# A minibinder for a Paracoccus cyclic nucleotide-binding protein

The target is a cyclic nucleotide-binding domain-containing protein from Paracoccus.

Target sequence: MSHRLTELHRRIAGQSRLFAGLPAGMTDRLLDSAQVLRLARGQALFHQGDPATAIHIMAEGWVKLYRIAPNGAEAVVGVMTRGQSFGEPIALRRADYPVSAEASTASEVVALPAQAFAEPAASRFPEAASSILWRPSCTCKALASRSSS

Starting binder: MFTLDEMREVFLKIIKKLYSDEEFEKIKKEQKEFVEELKEDGDEDLLDMFEDIYLSALQNGLGR

Here is the predicted structure of the unmutated complex.
Amino acid sequence: MSHRLTELHRRIAGQSRLFAGLPAGMTDRLLDSAQVLRLARGQALFHQGDPATAIHIMAEGWVKLYRIAPNGAEAVVGVMTRGQSFGEPIALRRADYPVSAEASTASEVVALPAQAFAEPAASRFPEAASSILWRPSCTCKALASRSSS
Amino acid sequence: MFTLDEMREVFLKIIKKLYSDEEFEKIKKEQKEFVEELKEDGDEDLLDMFEDIYLSALQNGLGR
């Protein structure tokens, strides 16, 4: 199974909001470190609690994100398809995934190693990472508490 | 300004296109409960992940 990005994978992934505002050529350099993961329907991309080692960009298909609460209840958090990225703030903080990801259809997912962003993120993405992680308009108590501290 | 309820509505539009009516109603109920828990005492990583997914959907126009 080939993990190499095709031209189509690079075009779809390169238009992600993840790369907005980067200097010329930087998107291509980051994508040079990426791999494509091919998932069958029902196959896990990652599990809740796994170390967040990659940022993911959907190239094709659908991936379901869901969590299991401490009481065992399951909830679909979202579904991702072509062009959507996910896991940025978690991977940049080097935290663990708070949700599981599972393919709902046969899927192709571009995986960017979080390490590719670690040092460049400190110098290249300070405001993008900041705006992704913080929302002053959120009405949640936890977000309001974090935002107002 | 957007709220957790507004984020949920965007996701429901996407989910409705992907799942049968029966599956959609189940997901709708489960996600309502999830959003209510986030409002009361949401974990930072869950909140960040939910917002990350929402922003990604808006950029791709999937919430229209």
């Amino acid at each position: 199974m080939s993990h190499r990005l095709t031209e189509l994978h690079r075009r779809i992934a390169g238009q992600s909001r993840l790369f907005a505002g980067l200097p010329a050529g930087m998107t291509d350099r980051l994508l040079d470190s990426a791999q494509v993961l091919r998932l069958a329907r029902g196959q896990a991309l990652f599990h809740q609690g796994d170390p967040a080692t990659a940022i993911h960009i959907m190239a094709e298909g659908w991936v379901k994100l869901y969590r299991i609460a401490p009481n065992g209840a399951e909830a679909v958090v979202g579904v991702m398809t072509r062009g959507q990225s996910f896991g940025e703030p978690i991977a940049l903080r080097r935290a663990d995934y708070p949700v599981s990801a599972e393919a709902s259809t046969a899927s192709e997912v571009v995986a960017l190693p979080a390490q590719a962003f670690a040092e460049p993120a400190a110098s290249r993405f300070p405001e993008a990472a900041s705006s992704i992680l913080w929302r002053p308009s959120c009405t949640c108590k936890a977000l309001a508490s974090r935002s107002s501290s | 300004m957007f709220t957790l309820d507004e984020m949920r509505e965007v996701f429901l539009k996407i989910i409705k296109k992907l799942y049968s009516d029966e599956e959609f109603e189940k997901i709708k109920k489960e996600q309502k409960e999830f959003v209510e828990e986030l409002k009361e005492d949401g974990d930072e990583d869950l909140l960040d992940m939910f917002e990350d997914i929402y922003l990604s959907a808006l950029q791709n126009g999937l919430g229209r």

All structures here are computer models, and every effect on binding is predicted from them rather than measured.

## Around target Arg67, Arg17 and Arg93

The first design makes the binder substitutions Glu37→Leu/Glu40→Asp and ranks far lower than the start. Binder Glu37 originally forms a salt bridge with target Arg67, while Glu40 has no consistent partner. Leucine cannot pair with that charge, a plausible cost, but the new binder cannot be placed reliably and neither substitution is tested alone.

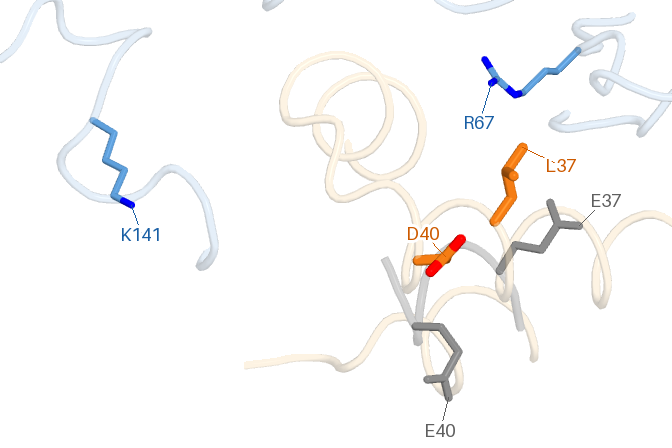
Glu37→Leu/Glu40→Asp is shown with target Arg67 and Lys141, with old side chains gray, new ones orange and target residues blue. In every panel, a dashed line is a polar contact in that particular model; the discussion ignores those that don't recur across predictions.

Phe2→Leu/Leu38→Asn/Gln59→Tyr is predicted to be severely damaging. Of the original binder residues, only Gln59 consistently meets the target, resting against Arg17 and hydrogen-bonding to its backbone. No trustworthy complex emerges for the variant, so the cause could lie there or in the binder's own fold.

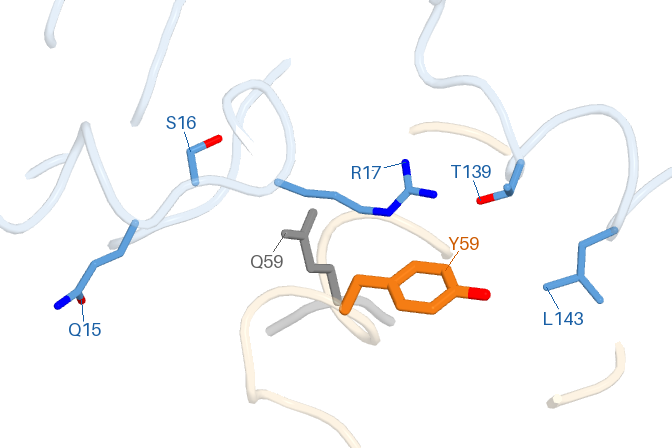
Gln59→Tyr appears with target Gln15, Ser16 and Arg17.

With Leu4→Arg/Asp45→Phe/Leu62→Met, affinity is expected to fall sharply. In the starting binder, Leu4 grazes target Cys140, Leu62 touches target Gln84, and Asp45 pairs with target Arg93 beside Ile90 and Pro98. Phenylalanine would forfeit that salt bridge, though the new arrangement is too uncertain to assign blame. The start remains the running best.

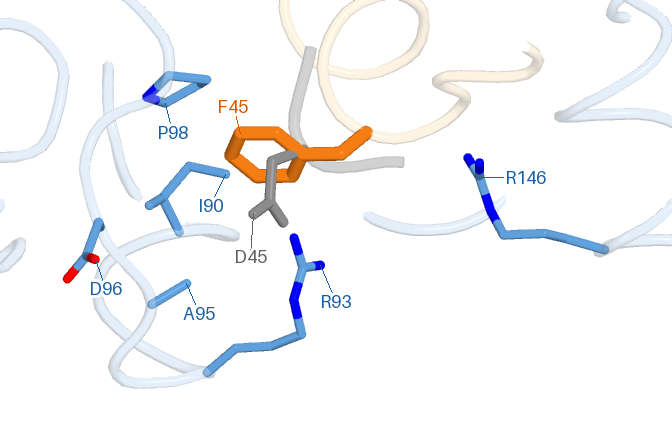
Asp45→Phe is overlaid on the earlier design's pose, with target Ile90, Arg93 and Pro98.

## The target strand at Val77

Phe11→Ser, in the binder's first helix, ranks higher and becomes the running best. The ring only brushes target Val77, whereas serine hydrogen-bonds to its backbone. Binder Ile15 also gains target Val76 and Gly78, and binder Leu18 reaches target Ser104. A small polar residue may let this helix settle against the strand, outweighing hydrogen bonds lost at target Arg17.

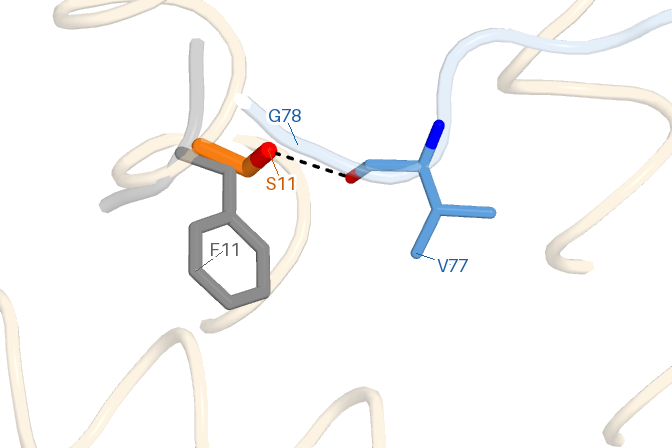
Phe11→Ser is drawn beside target Val77 and Gly78.

## The acidic side of the binder's third helix

Added to the Ser11 design, Glu37→Lys/Glu44→Gln/Asp52→Tyr is expected to reduce affinity. These binder acids lose their salt bridges to target Arg67, Arg93 and Arg17, respectively. Tyrosine finds hydrogen bonds to target Ser85 and Glu88, but these apparently cannot make up for removing negative charge opposite an arginine-rich surface.

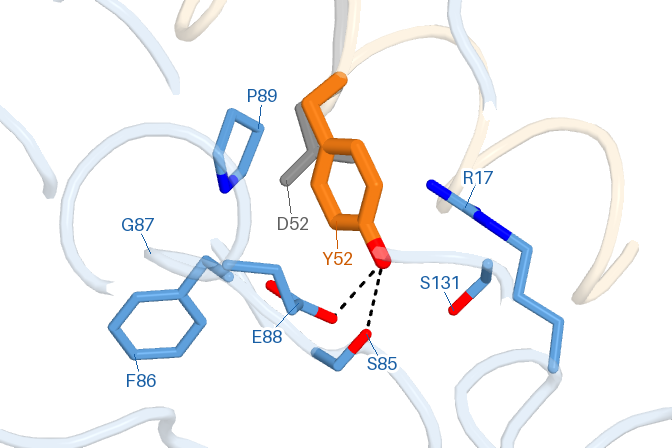
Asp52→Tyr is shown with target Arg17 and Ser85 through Pro89.

Leu46→Ser/Asp48→His ranks far below the running best. Binder Leu46 normally lies against target Arg67 and Pro98, while binder Asp48 touches target Pro89 and pairs with Arg93. The variant has no dependable placement, but shedding both hydrophobic surface and a complementary charge is a reasonable explanation.

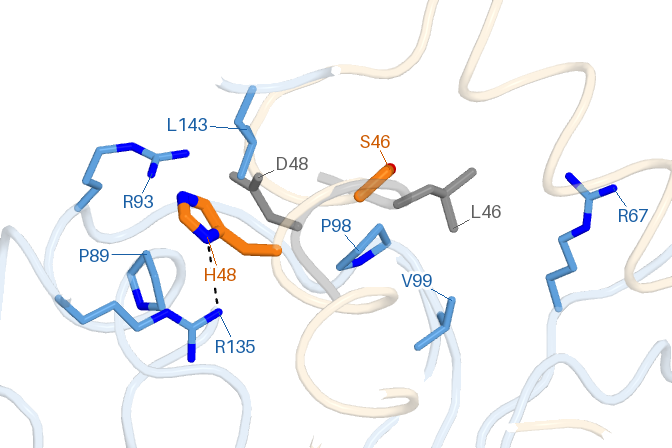
Leu46→Ser/Asp48→His appears with target Arg67, Pro89, Arg93 and Pro98.

The prediction for Lys17→Ser/Glu51→Ala is reduced affinity. Binder position 17 gives up a faint contact with target Trp62, and position 51 a hydrogen bond to target Ser137. Binder Ile15 and Leu18 also lose the contacts that arrived with Ser11, so the cost may be indirect.

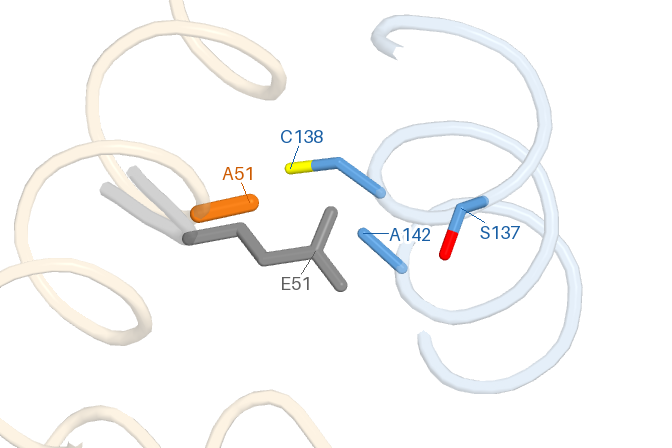
Glu51→Ala is drawn with target Ser137, Cys138 and Ala142.

## Target strands around Arg67 and Trp62

Phe34→Tyr, in the binder's second helix, is predicted to be strongly damaging. The ring still meets target Arg67 and Val77 and adds Ala75, while binder Leu18 loses target Ser104. These modest shifts do not explain so large a drop. The added hydroxyl may be poorly accommodated where a nonpolar ring fits.

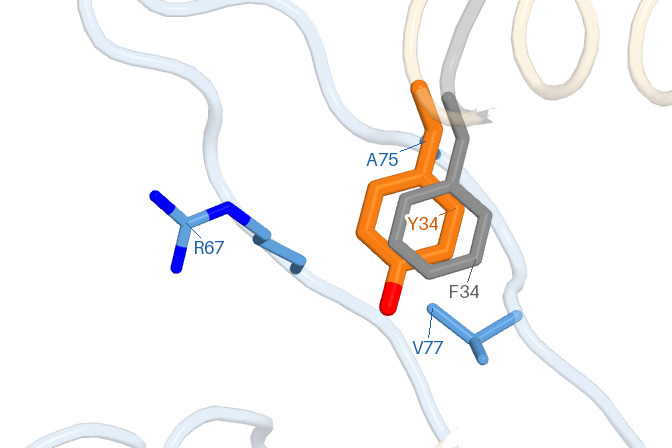
Phe34→Tyr is shown beside target Arg67, Ala75 and Val77.

The design with Tyr19→His/Phe34→Arg/Leu46→Gln ranks much lower, and its position on the target is unresolved. Binder Tyr19 has only glancing contacts beforehand, but Phe34 and Leu46 both lean on target Arg67. Making them polar, with a positive charge near that arginine, could disrupt this patch.

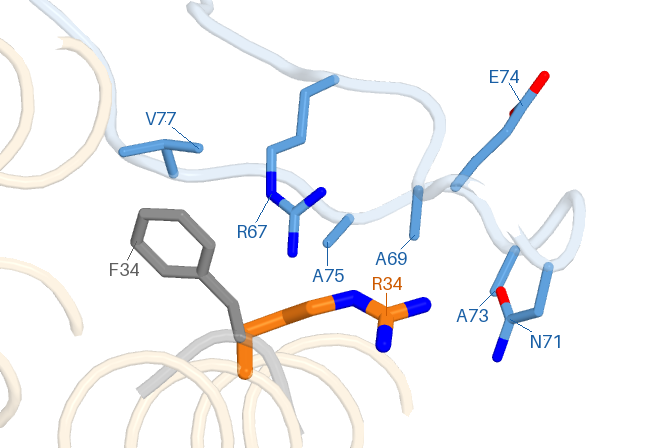
Phe34→Arg appears with target Arg67, Ala75 and Val77.

Leu18→Phe is predicted to be tolerated, ranking about level, and is not kept. Phenylalanine retains target Trp62 and Val79 and trades Ser104 for Thr81. Meanwhile binder Ile14 loses target Trp62 and Val79, so the larger residue may simply redistribute the packing.

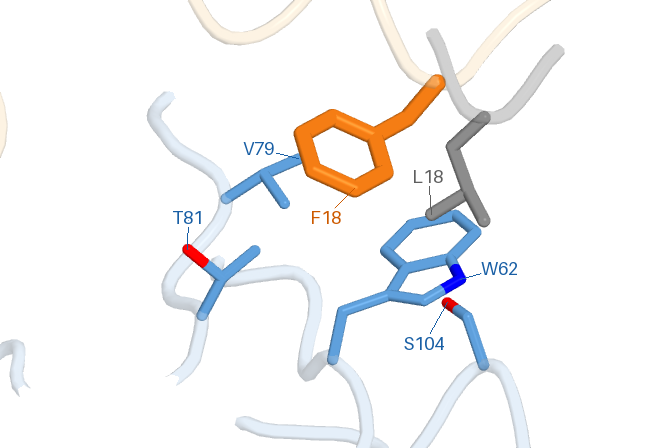
Leu18→Phe is drawn with target Trp62, Val79, Thr81 and Ser104.

## Polar positions on the binder's second and third helices

Asp52→Phe is expected to reduce affinity greatly. Aspartate forms a salt bridge with target Arg17 and a hydrogen bond to the backbone of target Gly87. Phenylalanine supplies neither and merely rests against target Glu88 and Pro89. As the Tyr52 design also suggests, a small acid seems to suit this site despite the nearby negative charge of Glu88.

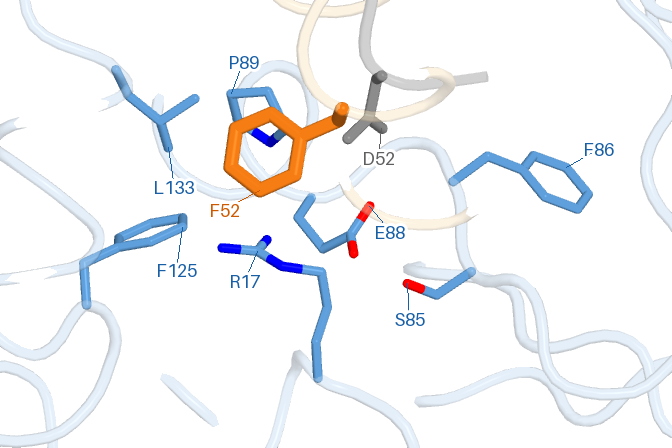
Asp52→Phe is shown with target Arg17, Phe86, Glu88 and Pro89.

Glu51→Arg leaves the ranking essentially unchanged and is not carried forward. The hydrogen bond to target Ser137 disappears, and arginine finds no lasting partner. That bond therefore looks dispensable, and its loss alone probably does not explain the earlier Lys17→Ser/Glu51→Ala result.

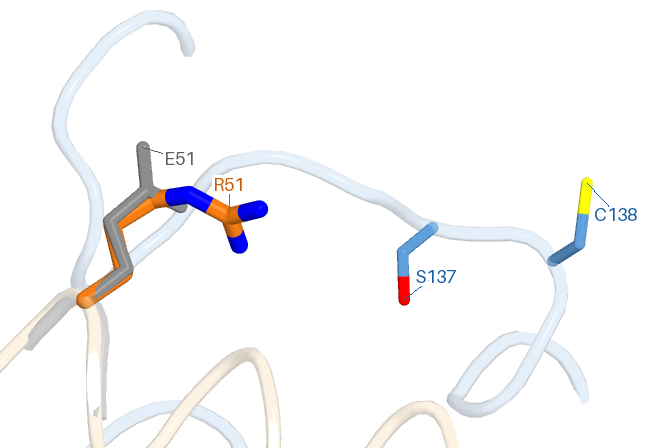
Glu51→Arg appears beside target Ser137 and Cys138.

Combining Glu30→Leu/Glu37→Asp/Gln59→Met gives a design that ranks far lower. Binder Leu30 keeps target Ala75 and adds Ala73, and binder Met59 stays against target Arg17. Binder Asp37, however, loses the salt bridge to target Arg67. Aspartate has glutamate's charge but is one carbon shorter, so reach may matter, although the other substitutions could contribute.

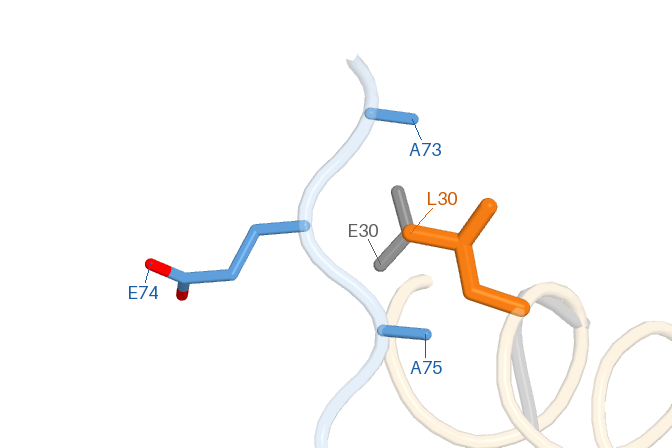
Glu30→Leu is drawn with target Ala73, Glu74 and Ala75.

Gln59→Ala is expected to enhance affinity and joins Ser11 in the running best. Alanine still touches target Arg17, while some contacts elsewhere vanish, including the salt bridge from binder Glu44 to target Arg93. The contacts do not explain the gain, though alanine's preference for helices may play a part.

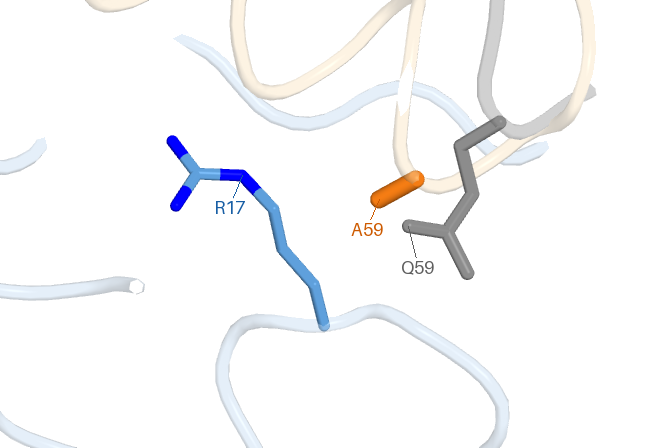
Gln59→Ala is shown next to target Arg17.

## Hydrophobic surfaces around target Val76 and Phe86

Ile15→Met ranks lower than the running best and is set aside. Isoleucine covers target Val76, Gly78 and Val79, whereas methionine misses Val76. Binder Gln31 also loses its hydrogen bond to that valine's backbone. In these surroundings, the branched side chain may seat the strand better.

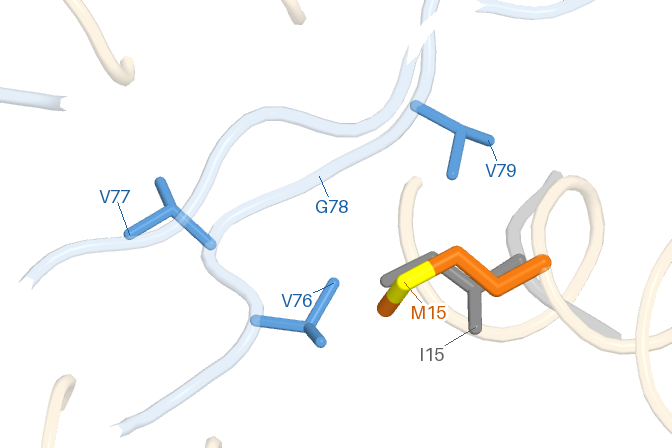
Ile15→Met appears along target Val76 through Val79.

Leu18→Tyr/Met49→Phe is predicted to be advantageous, and both substitutions are carried forward. Binder Phe49 keeps methionine's contacts with target Phe86, Gly87, Pro98 and Val99 and adds Leu65 and Ile90, suggesting a better-filled hydrophobic pocket. Binder Tyr18 adds target Thr81 to Trp62 and Val79. The neutral Phe18 result makes position 49 a tempting explanation, but no design separates the pair.

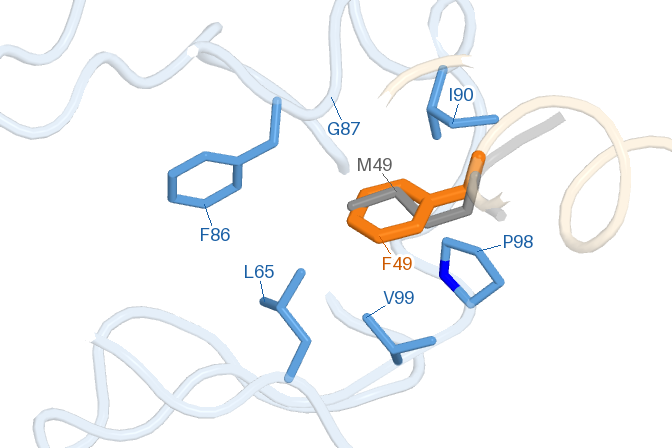
Met49→Phe is drawn among target Leu65, Phe86, Gly87, Ile90, Pro98 and Val99.

Ile15→Met/Gln31→Phe/Glu33→Lys ranks higher and becomes the running best. Binder Met15 now touches target Val76 and Gly78 but leaves Val79. Binder Phe31 lies against target Val77 in place of glutamine's hydrogen bonds to the strand, and binder Ser11 loses its own. Position 33 has no stable partner before or after, while binder Met1 gains target Cys140. Since Met15 alone ranks lower, either its new surroundings suit it or the other substitutions outweigh its cost.

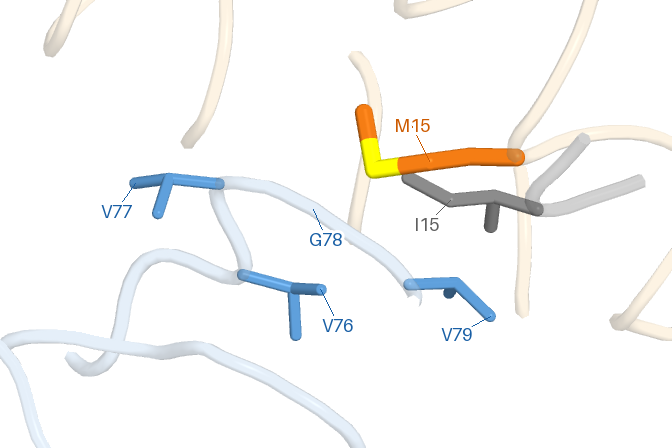
Ile15→Met is shown with target Val76, Val77, Gly78 and Val79.

## The whole interface

The overall best design carries Phe11→Ser/Ile15→Met/Leu18→Tyr/Gln31→Phe/Glu33→Lys/Met49→Phe/Gln59→Ala. It ranks far higher than the start, and its interface is modelled with confidence.

Final binder: MFTLDEMREVSLKIMKKYYSDEEFEKIKKEFKKFVEELKEDGDEDLLDFFEDIYLSALANGLGR

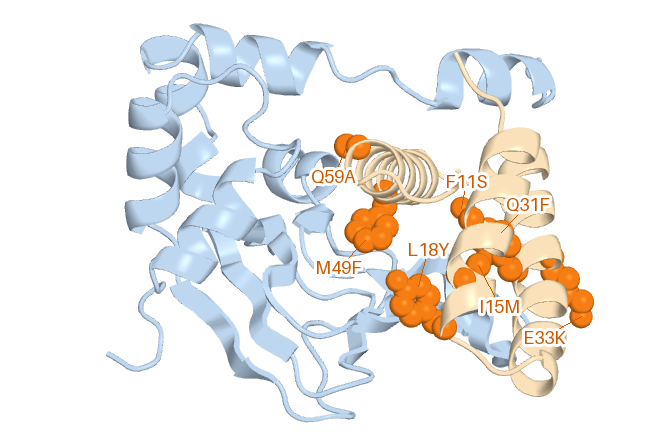
The final complex has the target in pale blue and the binder in pale orange, with side chains that differ from the start as orange spheres.

The predictions favor a hydrophobic center flanked by acids that meet the target's arginines. Binder Asp52 pairs with target Arg17, binder Glu37 with target Arg67, and binder Asp45 and Asp48 with target Arg93. The evidence is clearest for Asp52, since the others change only in combinations. Between them, binder Phe34, Leu46, Phe49 and Ile53 supply nonpolar surface, with room for an aromatic ring at position 49.

Along the target strands, the favored binder has a small polar residue at 11, a bulky one at 18, and hydrophobic residues at 15 and 31 that are best judged together. Alanine suits binder position 59, and position 51 tolerates charge reversal. The predictions argue against aromatic replacements for Asp52, added polarity at 34 or 46, and combinations that shorten Glu37 or remove the acids at 37, 45 or 48.